# Fitting a nanobody to the thioesterase PchC

This site on PchC, the pyochelin biosynthesis editing thioesterase of Pseudomonas aeruginosa, mixes greasy side chains with charged ones and exposed backbone. A binder has to cover the oily surface without leaving polar groups buried and unpaired. All structures and binding outcomes here are computed, not measured.

Target sequence: MSAAWVRPFRLTPMPRLRLACFPHAGGSASFFRSWSERLPPDIDLLALQYPGREDRFNEAPATRLEDLADGAALALRDFADAPLALFGHSLGAALAYETALRLESAGAPLRHLFVSAHPAPHRQRGGALHRGDEAALLEDVRRQGGASELLEDADLRALFLPILRADYQAIETYRRAQPIALGG

Starting nanobody: QVQLQESGGGLVQAGGSLRLSCAASGSIFNIYGRGWYRQAPGKEREFVATIQGNGLTNYADSVKGRFTISRDNAKNTVYLQMNSLKPEDTAVYYCAVIKLEDVVYGKYKFYWGQGTQVTVSS

Predicted complex (target, then binder):
């Protein structure tokens, strides 16, 4: 269960910190693979792998942010034996925040929470983009800086659009996140 | 290293139906998804329908409500049921399998069939 949710790109016996990274909408754990080359060697690197992504391709994607946070928090408890920090941007920021709340409730408080939390670009559209036309959805992804090889290749885009819609459904139906101050 | 065998194409009158099949063999592990794409003479290849390993489907707007993709995992076969065919559906239809070739870096690769001709006469 926890092995399916966490990709440990770096695990050491006595890290100064474990950094758990939450992919953005449409993203996968592999996005963070190269970060191990840029982090100090005493910082562990973990990435979250949501259902329906990459090696989890046989699982249905979650459509509720709470379900993603439940799975992530349960899995990350196994890594809270060292100082734990979470990182997320956009959808990943909301997930990191909700995951942090669950970890604190379970007696595993975080050392740090690094989030770039801000409302979805179409906040008045609550619940709209994931049901809307493809062009509007892709435009919003591009505006948020989510353009990727997968979305720019027309053949691949057709395969990943349902995953992107599920991610947008999760964030668009989520109650508005409160502002998150960096811990310290 | 994936071999794809398409069948079921042919000539049909407008309003008719055809069912395309595509059996996959060889290295069939880690198949992220399967799909059908088509190319009419003088046009670029375009997406028709896909089905992911988790069963999620996606359709081009031009075929929604008329075409249905399905699969039989035991036979490693994907199907395209094409109903209410129009002359504009005339094209070579290609089966595709999409594999996750590199889990660490998230690299995907398409494998294509040879294509099967569908001709819809008015």
């Amino acid at each position: 269960m926890s092995a399916a949710w966490v990709r440990p790109f770096r695990l050491t016996p006595m890290p100064r910190l474990r950094l758990a990274c939450f992919p953005h909408a449409g993203g996968s754990a592999s996005f963070f693979r190269s970060w191990s080359e840029r982090l100090p060697p005493d910082i562990d690197l973990l990435a979250l792998q949501y259902p329906g992504r990459e090696d989890r391709f046989n699982e249905a994607p979650a459509t509720r942010l709470e379900d993603l946070a439940d799975g992530a928090a349960l899995a990350l408890r196994d890594f809270a034996d060292a100082p734990l920090a979470l990182f997320g941007h956009s959808l990943g920021a909301a997930l990191a925040y909700e995951t942090a709340l669950r970890l604190e409730s379970a007696g595993a408080p975080l050392r740090h929470l690094f989030v770039s939390a801000h409302p979805a670009p179409h906040r008045q559209r609550g619940g709209a983009l994931h049901r809307g036309d493809e062009a509007a959805l892709l435009e919003d992804v591009r505006r948020q800086g989510g353009a990727s090889e997968l979305l720019e290749d027309a053949d691949l885009r057709a395969l990943f659009l349902p995953i992107l819609r599920a991610d947008y459904q999760a964030i668009e139906t989520y109650r508005r996140a409160q502002p998150i101050a960096l811990g310290g | 290293q994936v071999q794809l065998q398409e069948s079921g194409g042919g000539l049909v009158q407008a309003g008719g139906s055809l069912r395309l099949s595509c059996a996959a063999s060889g290295s069939i592990f880690n198949i992220y998804g399967r799909g059908w794409y088509r190319q009419a003479p003088g046009k670029e290849r375009e997406f028709v329908a896909t089905i992911q390993g988790n069963g999620l489907t996606n359709y081009a707007d031009s075929v929604k409500g008329r075409f249905t993709i399905s699969r039989d995992n035991a036979k490693n076969t994907v199907y395209l049921q094409m109903n209410s065919l129009k002359p504009e559906d005339t094209a070579v239809y290609y089966c595709a399998v999409i594999k996750l070739e590199d889990v660490v870096y998230g690299k995907y690769k398409f494998y294509w069939g040879q294509g099967t001709q569908v001709t819809v006469s008015s």

Numbering is sequential along each chain, not by antibody convention. The starting nanobody is the first running best, and its binding loops are CDR1, CDR2 and CDR3.

## p.Tyr32Leu

Tyr32 in CDR1 rests against target Phe57, Leu159 and Phe160. How is this mutant predicted to fare against the running best?

Result: It fares worse. Leu32 keeps target Phe57 and gains a backbone hydrogen bond to target Asn58. Binder Gln52 and Asn54 lose their original hydrogen bonds, so rearrangement of CDR2 may be the cost.

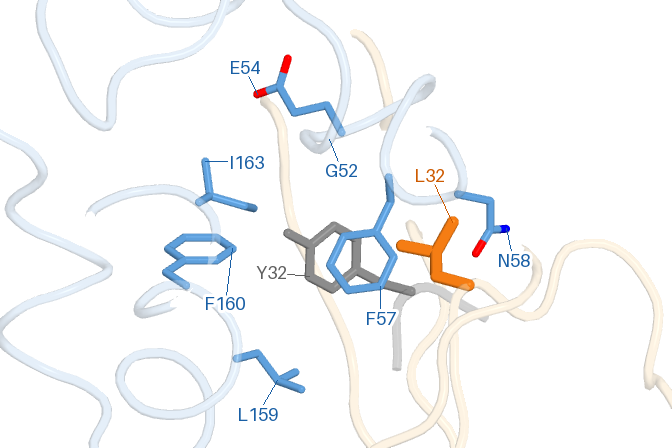
The p.Tyr32Leu edit near target Phe57, Leu159 and Phe160, with the old side chain gray, the new one orange and target residues blue. Throughout, dashed lines are the polar contacts of just the one model drawn; the description keeps to bonds found in a majority of the models.

## p.Gly53Tyr + p.Val104Tyr + p.Tyr108Leu

Gly53 in CDR2 grazes target Phe57 and Asn58. In CDR3, Val104 meets target Arg33, and Tyr108 covers target Leu150 and Phe160. Judge this mutant: does predicted binding drop?

Result: Yes, sharply. No reliable binding arrangement emerges, so contacts cannot show which edit is responsible.

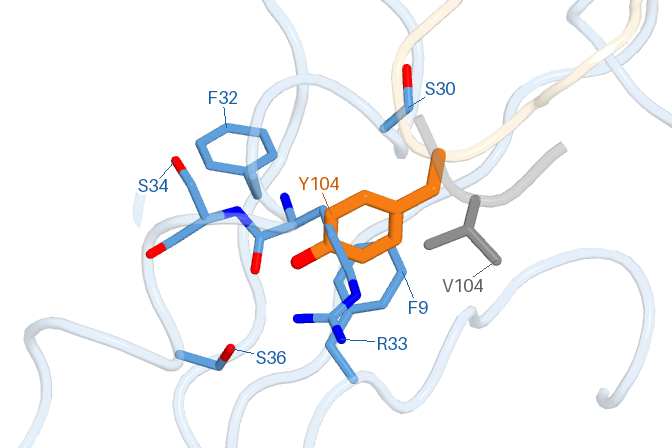
The p.Val104Tyr edit, laid onto the earlier design's pose, near target Phe9 and Arg33.

## p.Tyr32Ala

Binder Tyr32 still contacts target Phe57, Leu159 and Phe160. True or false: this mutant is expected to outperform the running best.

Result: True, and it becomes the running best. Ala32 touches only target Phe57, while binder Leu100 gains contact with that ring and binder Tyr108 hydrogen-bonds to the backbone of target Glu54. A methyl group may let CDR3 settle in a way that tyrosine and leucine do not.

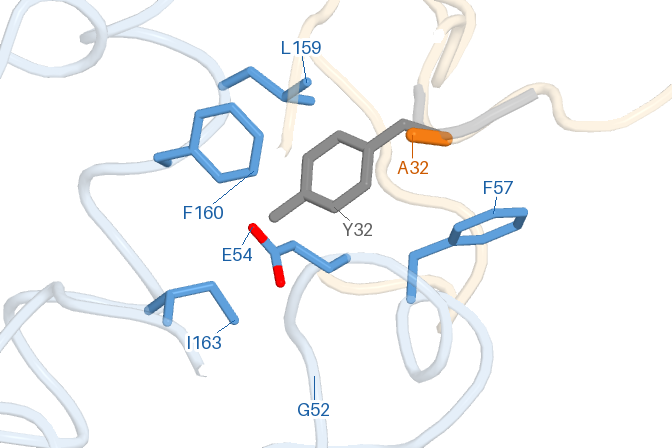
The p.Tyr32Ala edit near target Glu54 and Phe57.

## p.Leu100Ile

Leu100 in CDR3 lies against target Glu54 and Phe57. How does this mutant's modelled binding compare?

Result: It is worse. Ile100 touches the same residues, so the contacts do not explain the loss.

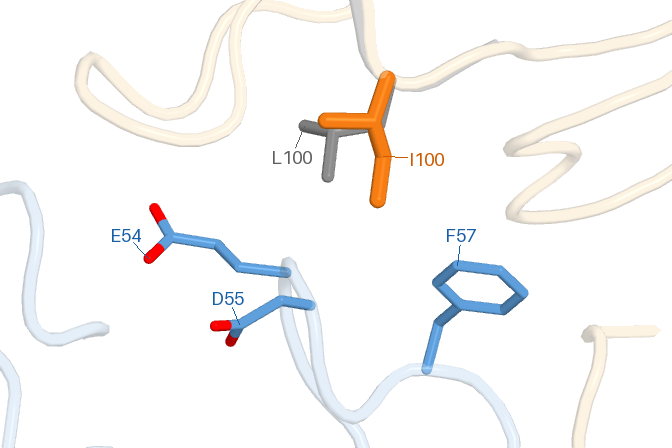
The p.Leu100Ile edit near target Glu54, Asp55 and Phe57.

## p.Val104Asp + p.Phe110Leu

In CDR3, Val104 contacts target Arg33, and Phe110 meets target Asp155 and Leu156. Does computed binding drop?

Result: No, it climbs, and both edits carry forward. Asp104 forms a salt bridge with target Arg7, which also hydrogen-bonds to the backbone of binder Val103. Leu110 keeps the old partners. Pairing opposite charges plausibly helps, although neither edit is tested alone.

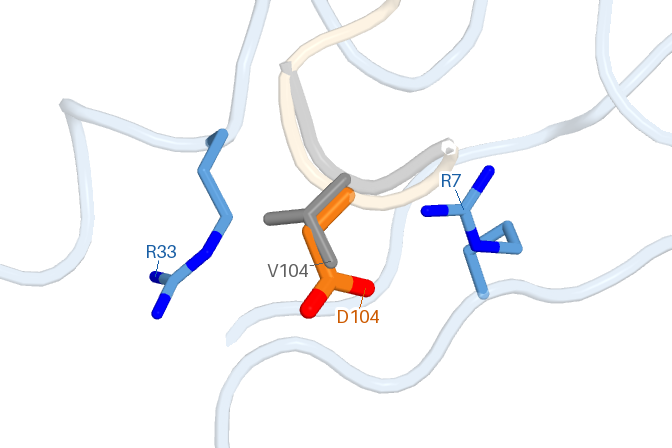
The p.Val104Asp edit near target Arg7 and Arg33.

## p.Ala32Tyr + p.Asn54Thr + p.Gly106Met

Binder Ala32 touches target Phe57. Asn54 in CDR2 hydrogen-bonds to the target backbone at Phe57 and Glu59, and Gly106 in CDR3 skims target Ser30 and Glu54. True or false: this mutant is predicted to bind better.

Result: False, it falls far behind, with no dependable placement on the target. Restoring tyrosine reverses an earlier gain and probably contributes, but the other edits may too.

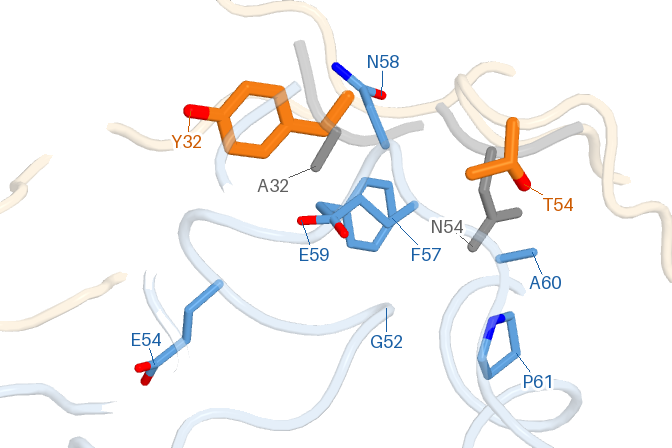
The p.Asn54Thr + p.Ala32Tyr edits near target Phe57, Asn58 and Glu59.

## p.Thr50Gly + p.Ile98Leu + p.Tyr108Pro

Thr50 in CDR2 hydrogen-bonds to the backbone of target Ala158. Ile98 in CDR3 contacts target Leu156, Leu159 and Phe160, while binder Tyr108 engages target Glu54, Leu150 and Phe160. How is this mutant expected to fare?

Result: Far worse. Gly50 hardly reaches target Leu159, Leu98 loses target Leu156, and Pro108 touches only that leucine. The bonds to target Arg7 also vanish. Removing two side chains that both pack and hydrogen-bond is a likely cause.

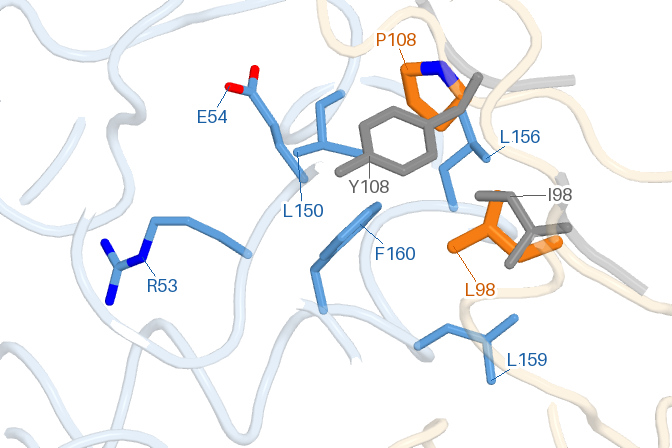
The p.Tyr108Pro + p.Ile98Leu edits near target Leu150, Leu156 and Phe160.

## p.Ile31Thr + p.Tyr108Asp

Ile31 in CDR1 brushes target Phe57, and binder Tyr108 spans target Glu54, Leu150 and Phe160. Judge this mutant: does modelled binding drop?

Result: Yes, steeply, and no credible complex emerges. Aspartate seems ill suited to a greasy patch beside a glutamate, though its effect is not isolated.

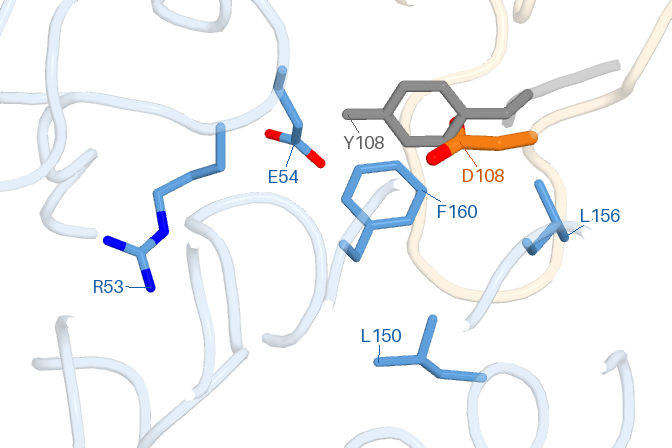
The p.Tyr108Asp edit near target Glu54, Leu150 and Phe160.

## p.Ile31Thr + p.Gly53Tyr + p.Thr57Asn

Binder Ile31 and Gly53 lightly touch target Phe57, with Gly53 also grazing target Asn58. Thr57 in CDR2 skims target Pro162. True or false: this mutant is predicted to beat the running best.

Result: False, it underperforms. Tyr53 leans on target Asn58, Thr31 stays marginal and Asn57 has no steady partner. Binder Thr50 loses its hold on target Ala158's backbone and on Leu159, which may outweigh the gains.

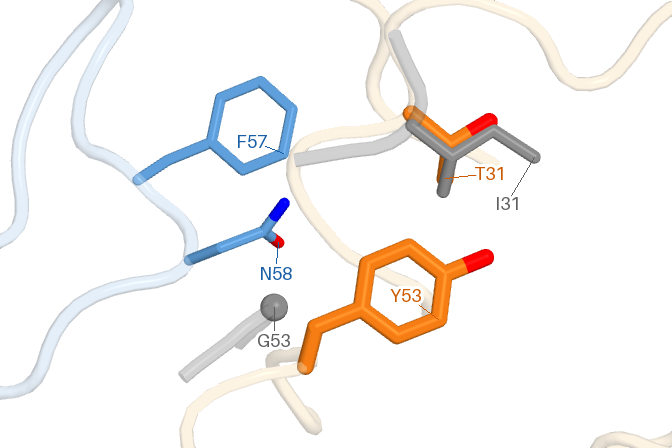
The p.Gly53Tyr + p.Ile31Thr edits near target Phe57 and Asn58.

## p.Leu100Asn + p.Leu110Arg

Binder Leu100 contacts target Glu54, and binder Leu110 meets target Asp155 and Leu156. How does predicted binding fare?

Result: Far worse, with no trustworthy pose. Both edits replace leucine with a polar side chain, possibly sacrificing packing that the nearby acids cannot repay.

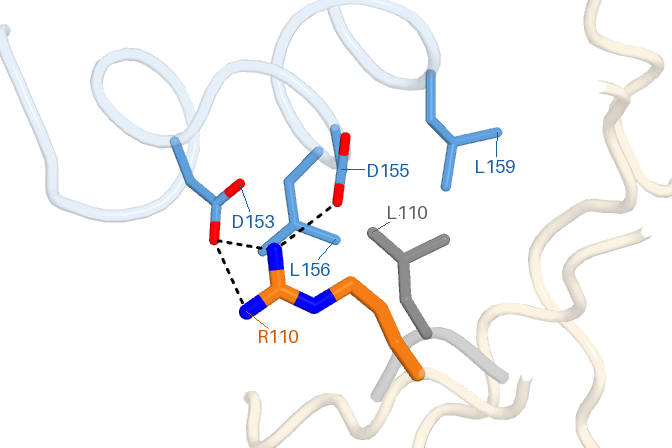
The p.Leu110Arg edit near target Asp153, Asp155 and Leu156.

## p.Gly53Asp + p.Leu100Lys

Binder Gly53 grazes target Phe57 and Asn58, while binder Leu100 rests on target Glu54. Is binding expected to drop?

Result: Yes, heavily, and the binder's placement is uncertain. Lysine might seem a match for glutamate, but stripping water from two new charges could cost more than pairing returns.

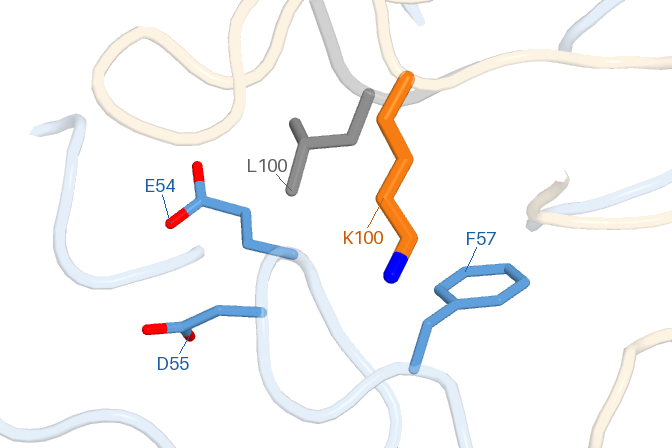
The p.Leu100Lys edit near target Glu54, Asp55 and Phe57.

## p.Asn30Phe + p.Asp104Thr + p.Tyr105Glu

Asn30 in CDR1 brushes target Phe57. In CDR3, Asp104 pairs with target Arg7, and Tyr105 lies against target Arg33. True or false: computed binding improves.

Result: False, it weakens. Phe30 remains peripheral, Thr104 touches target Arg33, and Glu105 forms a salt bridge with that arginine. The new bridge may not make up for losing the old one and the aromatic ring.

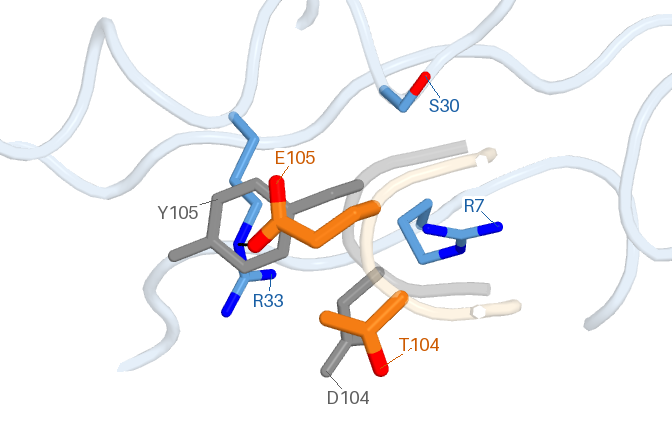
The p.Asp104Thr + p.Tyr105Glu edits near target Arg7 and Arg33.

## p.Gly33Asp

Gly33 in CDR1 only just reaches target Leu159. How is this mutant predicted to fare?

Result: Far worse. Asp33 presses on target Leu159, and binder Thr50 loses its contacts with target Ala158 and Leu159. The added side chain probably crowds Thr50 while setting a charge against hydrocarbon.

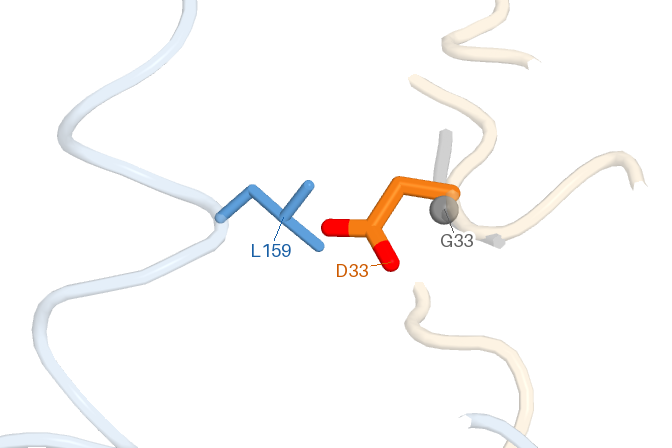
The p.Gly33Asp edit beside target Leu159.

## p.Ile98Phe + p.Asp104Val + p.Tyr108Glu

Binder Ile98 and Tyr108 together cover target Leu150, Leu156, Leu159 and Phe160, and binder Asp104 pairs with target Arg7. Judge this mutant: does predicted binding drop?

Result: Yes, greatly, leaving no convincing pose. Extra bulk, a lost salt bridge and an acid on greasy surface could each contribute.

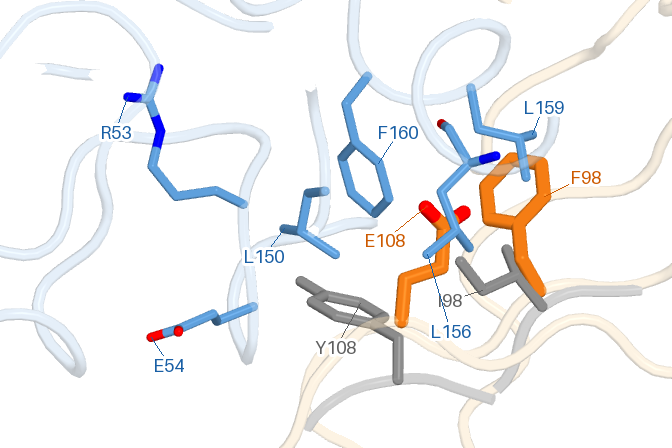
The p.Tyr108Glu + p.Ile98Phe edits, laid onto the earlier design's pose, near target Glu54, Leu159 and Phe160.

## p.Gln52Leu + p.Gly53Ala + p.Ile98Leu

Gln52 in CDR2 touches target Ile163 and hydrogen-bonds to the backbone of target Leu159. Binder Gly53 skims target Phe57 and Asn58, and binder Ile98 contacts target Leu156, Leu159 and Phe160. True or false: this mutant is expected to outperform the running best.

Result: True, and all three edits carry forward. Leu52 covers target Leu159 and Ile163, Ala53 meets target Phe57, and Leu98 keeps target Leu159 and Phe160. Binder Asp104 trades its salt bridge for a backbone hydrogen bond to target Arg33, and binder Asn54 loses its bond to target Phe57. Better nonpolar packing may outweigh the polar losses, though no single edit can be credited.

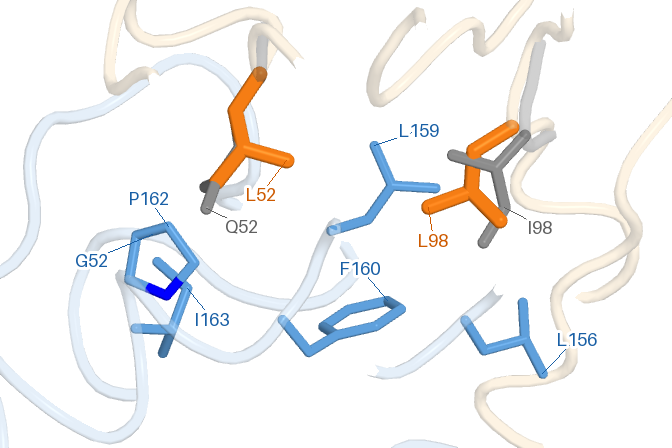
The p.Gln52Leu + p.Ile98Leu edits near target Leu159, Phe160 and Ile163.

## p.Gly33Asn + p.Asp104Gln

Binder Gly33 grazes target Leu159, and the backbone of binder Asp104 bonds to target Arg33. How does modelled binding fare?

Result: Far worse. Asn33 hydrogen-bonds to target Leu159's backbone, and Gln104's backbone bonds to target Arg7 and Arg33. However, binder Thr50 loses target Ala158, and binder Leu52 loses target Leu159. The resemblance to p.Gly33Asp suggests crowding even without a charge.

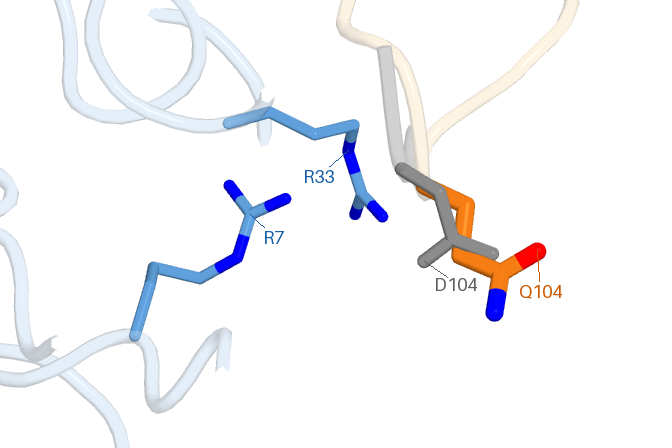
The p.Asp104Gln edit near target Arg7 and Arg33.

## p.Leu52Ile + p.Leu98Val + p.Tyr105Ile

Binder Leu52 and Leu98 together cover target Leu159, Phe160 and Ile163, while binder Tyr105 rests on target Arg33. Does computed binding drop?

Result: Yes, it drops. Ile52 and Val98 keep the same partners, but Ile105 scarcely reaches target Ser30 and Arg33. Losing the ring against arginine may matter, as may the altered branching.

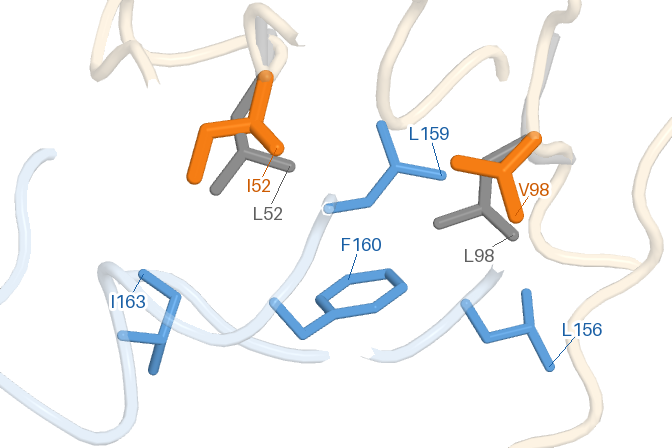
The p.Leu98Val + p.Leu52Ile edits near target Leu159, Phe160 and Ile163.

## What the predictions favor

The overall best design carries p.Tyr32Ala + p.Gln52Leu + p.Gly53Ala + p.Ile98Leu + p.Val104Asp + p.Phe110Leu. It is predicted to bind far better than the start, with a confidently modelled interface.

Final sequence: QVQLQESGGGLVQAGGSLRLSCAASGSIFNIAGRGWYRQAPGKEREFVATILANGLTNYADSVKGRFTISRDNAKNTVYLQMNSLKPEDTAVYYCAVLKLEDVDYGKYKLYWGQGTQVTVSS

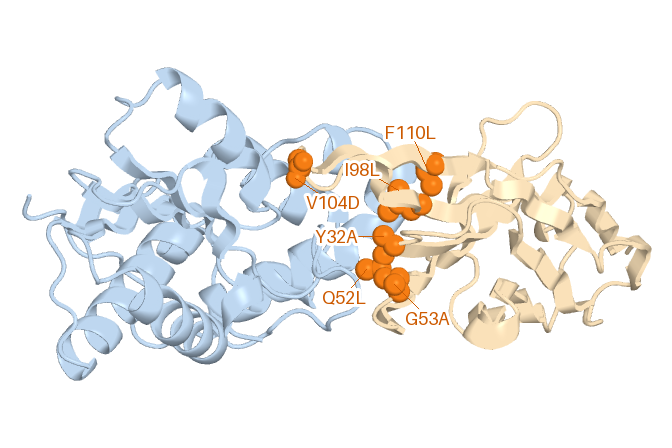
The final complex, with the target pale blue, the binder pale orange and side chains that differ from the start as orange spheres.

The predictions favor moderately sized nonpolar side chains over target Leu156, Leu159, Phe160 and Ile163, supplied by binder Leu52, Leu98 and Leu110. Around target Phe57, they favor small binder residues, Ala32 and Ala53, alongside Leu100. Of the retained edits, only p.Tyr32Ala is tested alone.

Polar contacts surround this core. Binder Thr50 and Asn58 bond to the target backbone at Ala158, binder Asn54 at Glu59, and binder Tyr108 at Glu54. Framework Tyr37 and Arg45, never edited, hold target Asp155. Binder Val103, Asp104 and Tyr105 face target Arg7 and Arg33, where backbone bonds and aromatic packing appear sufficient without a salt bridge.

The predictions disfavor adding a side chain at binder Gly33, dislodging Thr50, or replacing Leu100 with isoleucine. Mutants that remove Tyr105 or Tyr108, or put polar residues at binder positions 100 or 110, also lose ground, although those changes always come with other edits.